# A helical minibinder against a DUF922 protease

The target, a DUF922 domain-containing Zn-dependent protease from Hymenobacter (possibly one domain of it): MKTFVVRSSSWIADHARTPYTLNHEQRHFDVVKLVVERFKQRIRQDTLSVDYYAGHLQHQYLKSYQEMNRLQEQYDGETGNGTNDAAQTRWNERITKELQALGVVQ

The starting binder, 81 residues long: MSALERMVERILREARSLVSSPEGEILYRNFERRLREILRRAGGDERRARRQIAYLLAFFVELVSPDPELARLAFEIMRAS

Computed backbone of the complex, before any changes:
């Protein structure tokens, strides 16, 4: 399915171009993007038969959704929902670095 | 039907229109299942449910197809919380 290959998303682009100082809510959507790109890269790396592919895709979707939920909870827990400035700075840097490593952002 | 349930049904209708492949059907069925779980577990905490819906919607849109209206809806759900 070729829709998994597209790396850009128009709906996040405006917020991804803003300064990230203290924009806690933008990081929530950056976490979504991070998990999606990890999922896309795992699916691209796999060679699948038609008979196996549907079950594998469903399994990877569920695992990626669970990963997204865990990261969202960790992010809010560590940043105190954005009230812990030091933790927020660490998370901003982590997310940016991981997105850059995946080739998603500049 | 509550406002939250009405929003979910709208989301499901619009998201179904993005599905054009067997892979998309698999992703859509999982999306619907997770979305309905959020409704079932909301327990009157609409703010948390709206945030979970926004993240799940963004996750689906990023996987299946960029849809500016669905992406805008996810941001509006977050801002309303």

The site was a helical surface rich in aromatic and aliphatic side chains. The binder's helix 2 lay along target Tyr53, Leu57, Tyr61 and Tyr65, while helix 3 crossed target His28, Phe29, Val32 and Val36, and helix 4 reached target Trp11 and Ile12.

Every structure and every statement about binding here came from computation, not experiment. Each step edited the baseline, the best binder up to that point, and was compared with it.

## Target Tyr65 and the margins of the site

Step 1 put phenylalanine in place of Ile38 and alanine in place of Val64, after which the binder was predicted to bind more loosely. Ile38 had only grazed target Tyr65, and the new ring rested against it. Position 64 had no lasting contact in either form. The contacts did not explain the loss, and neither edit was kept.

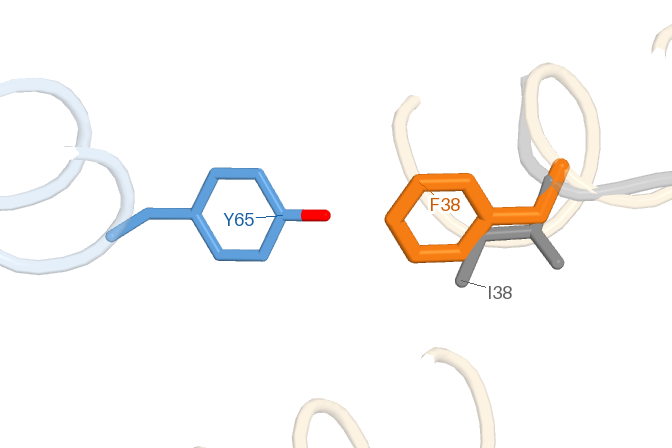
Phenylalanine in place of Ile38 near target Tyr65, with the old binder overlaid on the new pose; the old side chain is gray, the new one orange and the target's residues blue. Each close-up shows one of several predicted models, with close polar atoms joined by dashes; the text goes by what most predictions agree on, which may be fewer bonds.

Step 2, valine in place of Glu23 with arginine in place of Phe75, seemed to help predicted binding. Valine kept the glutamate's contacts with target Tyr53 and Leu57, and an uncharged side chain may have suited those hydrophobic neighbors better. Arg75 gave up the ring's contacts with target Trp11, Ile12 and Phe29. The binder moved, bringing its Glu14 against target Phe4. Both edits entered the baseline, their contributions unseparated.

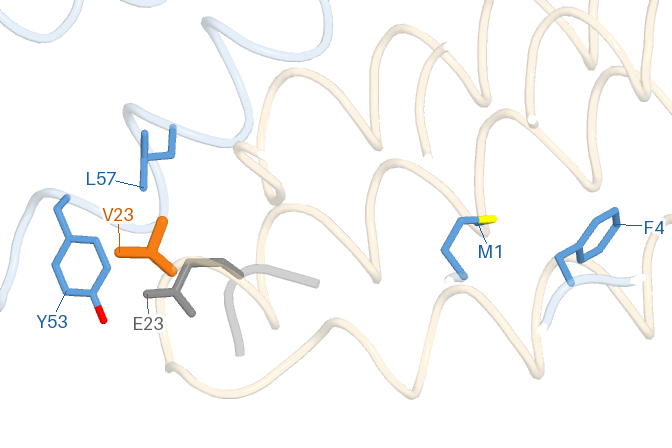
Valine in place of Glu23, with target Met1, Phe4, Tyr53 and Leu57.

With phenylalanine in place of Leu18 and proline in place of Arg51, step 3 gave a binder predicted to be inferior. Position 18 lost touch with target Met1, and position 51 lost its salt bridge to target Asp76. Proline may also have strained helix 3, and the altered pose put binder Glu62 near the like charge of target Glu37. The pair was dropped.

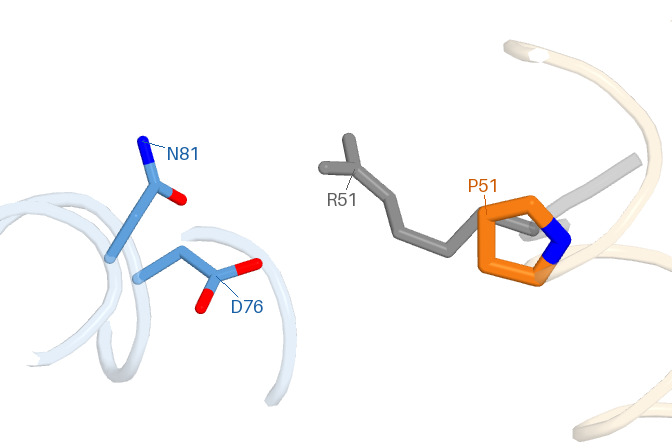
Proline in place of Arg51, with target Asp76 and Asn81.

For step 4, glutamine in place of Leu56, the computed call was that binding went up. Both side chains lay against target Tyr65, but their surroundings differed: binder Arg34 gained target Tyr61 and binder Ile38 gained target Tyr65, while binder Phe59 and Leu63 shed some contacts. A polar amide may have suited the edge of a tyrosine and let helix 2 settle closer. Gln56 was carried forward.

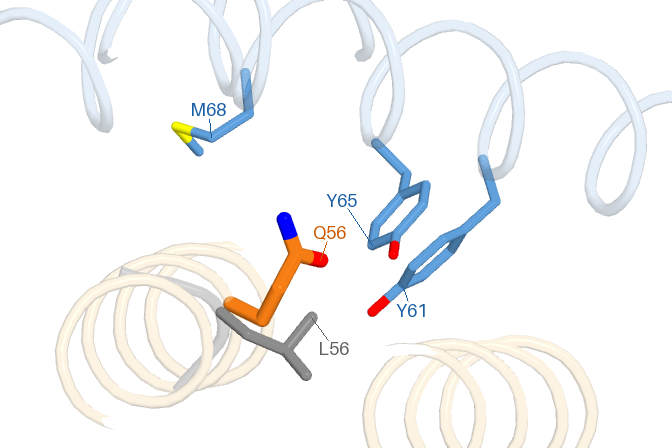
Glutamine in place of Leu56, with target Tyr61, Tyr65 and Met68.

## The surfaces around target His28 and Phe39

After step 5, glycine in place of Tyr55, the modelled interface was plausibly as stable as before. The tyrosine had hydrogen-bonded to target His28 and touched target Phe29, Val32, Met68 and Gln72, whereas glycine merely brushed Val32 and Met68. The binder repositioned and its Gln52 found target Asn69, perhaps in compensation. Extensive contact evidently did not make a residue essential, though the baseline retained Tyr55.

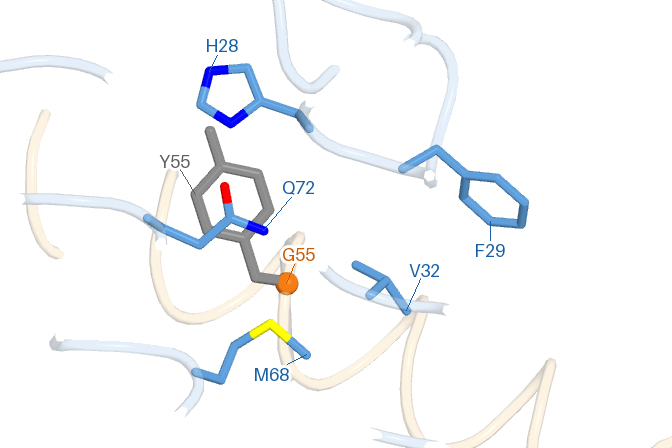
Glycine in place of Tyr55, with target His28, Phe29, Val32, Met68 and Gln72.

After step 6, phenylalanine in place of Leu27 and glutamate in place of Arg79, the binder was expected to bind tighter. Leucine had touched target Tyr61, and the larger ring reached target Phe39 as well, while binder Leu63 also gained Tyr61. Position 79 stayed clear of the target. Fuller aromatic packing was the likelier cause, although the charge reversal was not tested separately. Both edits joined the baseline.

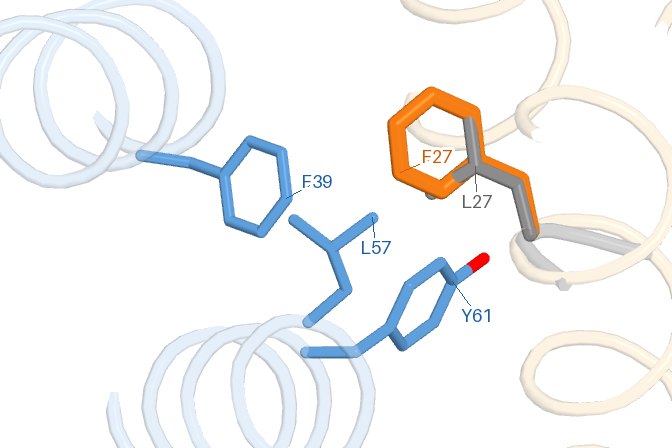
Phenylalanine in place of Leu27, with target Phe39, Leu57 and Tyr61.

Step 7, alanine in place of Ile26 with tyrosine in place of Arg51, appeared to hurt predicted binding. Isoleucine had covered target Tyr53, Ala54 and Leu57, while alanine only skimmed target Val50 and Leu57. Arg51, by now salt-bridged to target Glu25 and hydrogen-bonded to target His28, gave way to a ring that leaned on target Ile12 in a changed pose. Either loss could have been responsible, and both edits were discarded.

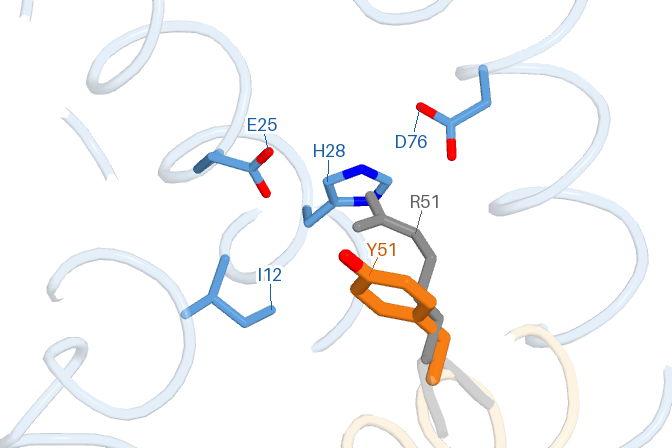
Tyrosine in place of Arg51, with target Ile12, Glu25, His28 and Asp76.

## The rim of the interface

With glutamate in place of Leu70, the step 8 binder was computed to be inferior. Leucine had lain against target Lys40. Glutamate did not pair with that lysine, and in the displaced binder it only grazed target Met1. Binder Asp67 lost its salt bridge to Lys40, and binder Leu73 and Ile77 left target Ile43 and Tyr53. A nonpolar side chain probably helped to seat helix 4, and Leu70 stayed.

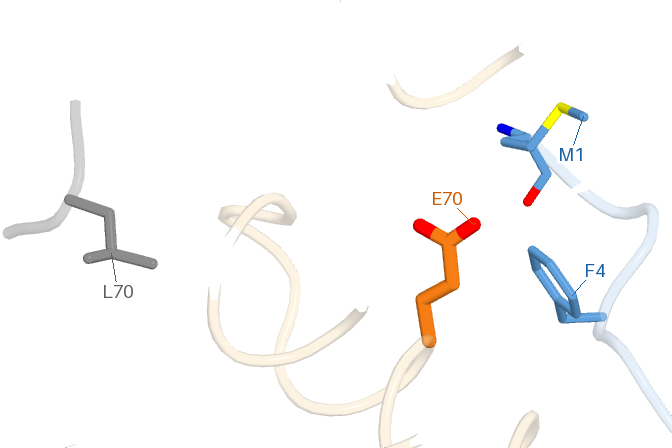
Glutamate in place of Leu70, with target Met1 and Phe4 and the old binder overlaid on the new pose.

The prediction for step 9, phenylalanine in place of Arg51 and serine in place of Tyr55, was that binding went down. Phe51 touched target His28 and Gln72 but could supply neither the arginine's salt bridge nor its hydrogen bond. Ser55 kept only target Met68, and the binder shifted. Since glycine had been tolerated at position 55 in an earlier baseline, suspicion fell more on the loss of Arg51. Neither edit was retained.

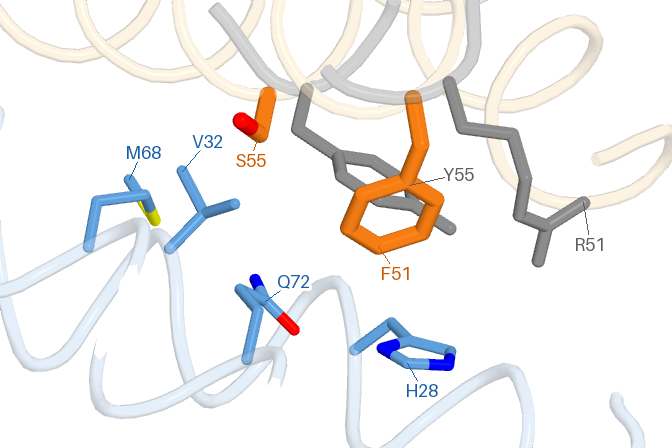
Serine in place of Tyr55 and phenylalanine in place of Arg51, with target His28, Val32, Met68 and Gln72.

After step 10, leucine in place of Arg34, the modelled interface was plausibly less stable. Leucine touched the same target residues, Tyr61 and Tyr65, yet the binder moved and its Asp67 lost the salt bridge to target Lys40. Arginine's long chain and flat, charged tip can lie favorably against aromatic rings, which may have made it the better fit. Arg34 remained.

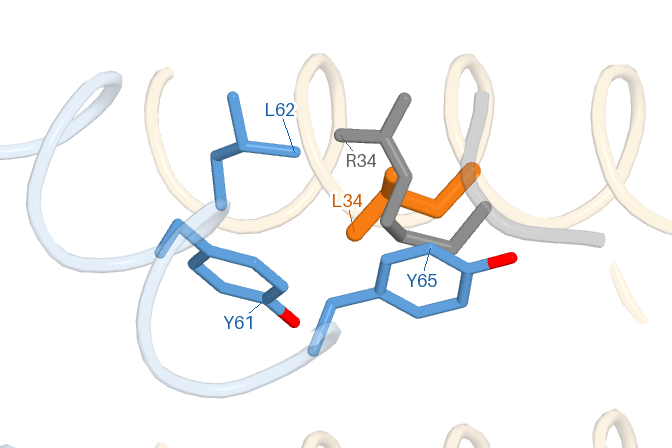
Leucine in place of Arg34, with target Tyr61, Leu62 and Tyr65.

After step 11, methionine in place of Glu14, the binder was predicted to hold more loosely. Glutamate had rested on target Phe4, but methionine, though more hydrophobic, made no lasting contact. In the new pose, binder Leu73 and Ile77 again left target Ile43 and Tyr53. That rearrangement may have mattered more than the local loss, and the edit was rejected.

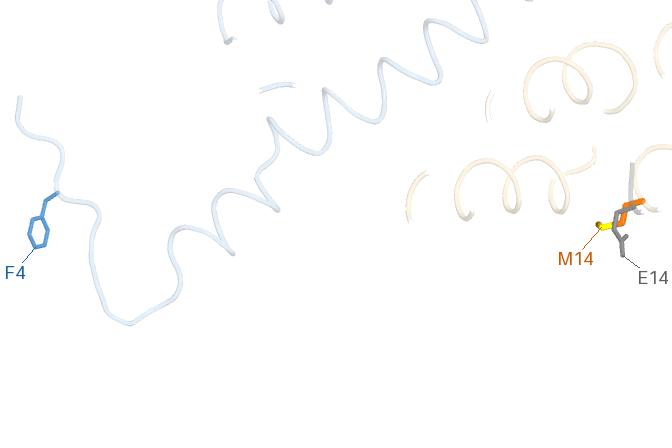
Methionine in place of Glu14, with target Phe4.

Step 12, leucine in place of Glu14 with tryptophan in place of Phe60, seemed to harm computed binding. Leucine also failed to engage target Phe4, and tryptophan only brushed target Tyr61, as phenylalanine had. The binder shifted, taking its Ile26 off target Tyr53 and its Leu63 off target Tyr61. Added hydrophobic bulk had bought no packing at either position, and the baseline stood.

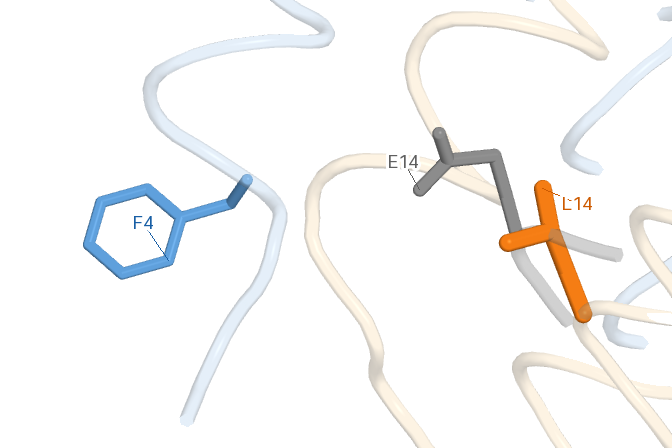
Leucine in place of Glu14, with target Phe4.

## The face around target Tyr61 and its neighbors

With leucine in place of Phe27 and leucine in place of Gln56, step 13 yielded a binder predicted to be far inferior. These reversions removed position 27's contact with target Phe39. Leu56 still touched target Tyr65, but binder Arg34 and Ile38 lost the contacts with target Tyr61 and Tyr65 gained in step 4. The result supported the earlier readings without dividing the cost, and Phe27 and Gln56 stayed.

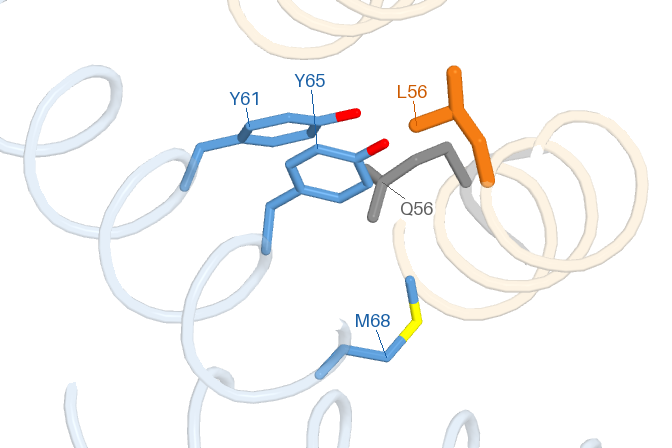
Leucine in place of Gln56, with target Tyr61, Tyr65 and Met68.

For step 14, glutamate in place of Tyr55 and aspartate in place of Ser81, the modelled call was that binding fell. Glu55 kept target Val32, Met68 and Gln72 but lost His28 and Phe29, while position 81 lost a faint contact with target Val50 as the binder moved. A charge among nonpolar residues may have cost more than the gap left by glycine, though the aspartate could have contributed. Both edits were set aside.

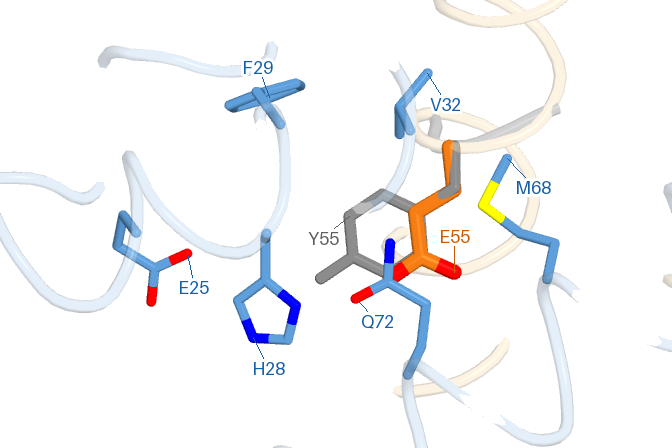
Glutamate in place of Tyr55, with target Glu25, His28, Phe29, Val32, Met68 and Gln72.

After step 15, phenylalanine in place of Glu37 and aspartate in place of Phe60, the computed interface was plausibly much less stable. Position 37 touched target Tyr65 either way. Asp60 gained a hydrogen bond to target Tyr61, but the binder was displaced and its Tyr55 left target Phe29. Phe60 had scarcely met the target and may have supported the binder's own core, where a charge would be costly. Neither edit survived.

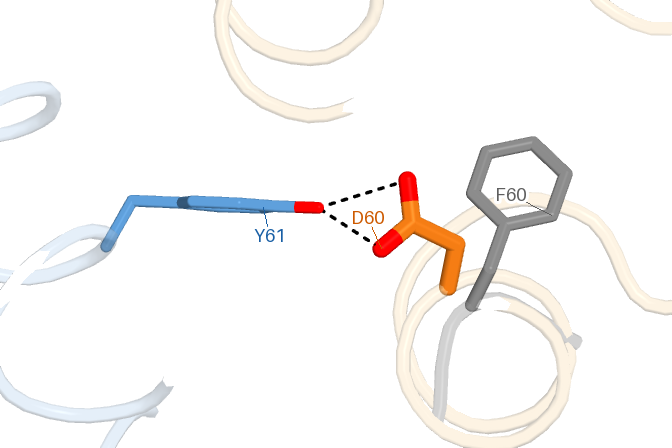
Aspartate in place of Phe60, with target Tyr61.

After step 16, phenylalanine in place of Ile26 and serine in place of Ala58, the binder was expected to bind far more loosely. The ring traded target Tyr53 and Ala54 for Gln58 and Tyr61, and binder Arg34 lost its contact with that Tyr61. Serine kept target Phe29 and Val32 but presented them with a hydroxyl. Crowding, misplaced polarity or both could have explained the drop, and the baseline was unchanged.

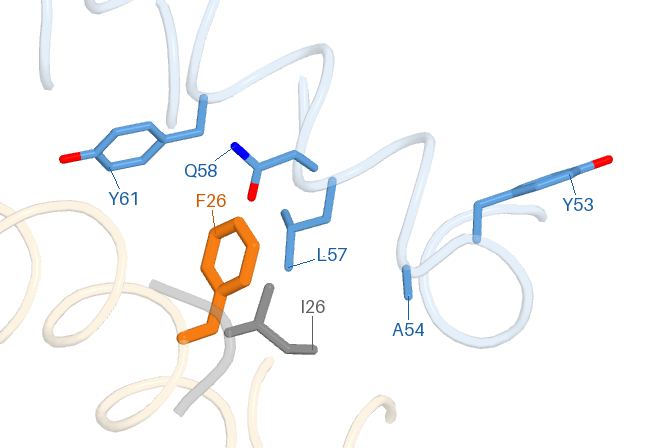
Phenylalanine in place of Ile26, with target Tyr53, Ala54, Leu57, Gln58 and Tyr61.

Step 17, alanine in place of Ile11 with alanine in place of Arg33, seemed not to matter for predicted binding. It removed Ile11's slight touch on target Phe4 and Arg33's hydrogen bond to target Gln58, and binder Glu14 also left Phe4. Binder Phe27 and Arg34 picked up target Leu57 and Leu62. The lost contacts were apparently replaceable, but the edits were not adopted.

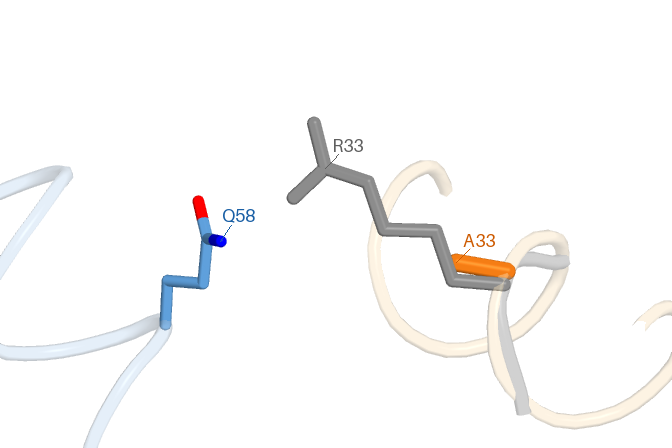
Alanine in place of Arg33, with target Gln58.

## The interface as a whole

The best design was the baseline set in step 6, carrying Val23, Phe27, Gln56, Arg75 and Glu79. It was predicted to bind far better than the starting binder, with a confidently modelled interface.

Its sequence: MSALERMVERILREARSLVSSPVGEIFYRNFERRLREILRRAGGDERRARRQIAYQLAFFVELVSPDPELARLAREIMEAS

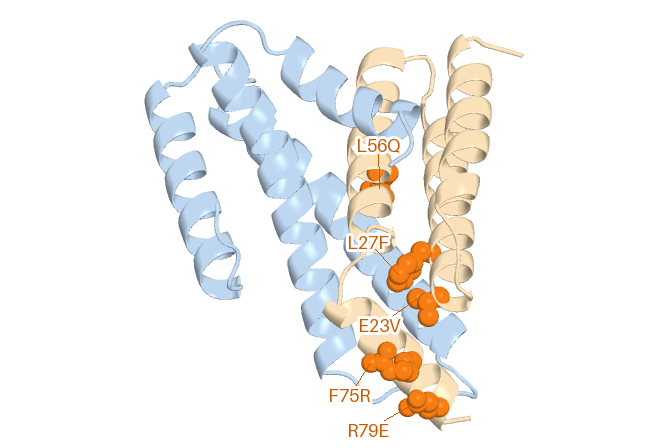
The whole final complex, with the target pale blue, the binder pale orange and the side chains that differ from the start as orange spheres.

The predictions favored a nonpolar center, with binder Phe27, Phe59 and Leu63 gathered on target Phe39 and Tyr61, Ile26 on target Tyr53 and Leu57, and Ala58 on target Phe29 and Val32. Support for these came from paired edits or, for Phe59 and Leu63, from contacts alone. Single edits gave firmer evidence for glutamine over leucine at binder position 56 and arginine over leucine at 34, both beside target Tyr65. They also favored leucine over glutamate at 70 and glutamate over methionine at 14.

Binder Arg51, facing target Glu25 and His28, appeared worth keeping, although it was never changed alone. Binder Tyr55 and Arg33 looked more dispensable than their contacts suggested. The predictions argued against adding hydrophobic residues at the rim, and more tentatively against acids at binder positions 55 and 60, a hydroxyl at 58, and a much smaller or larger side chain at 26.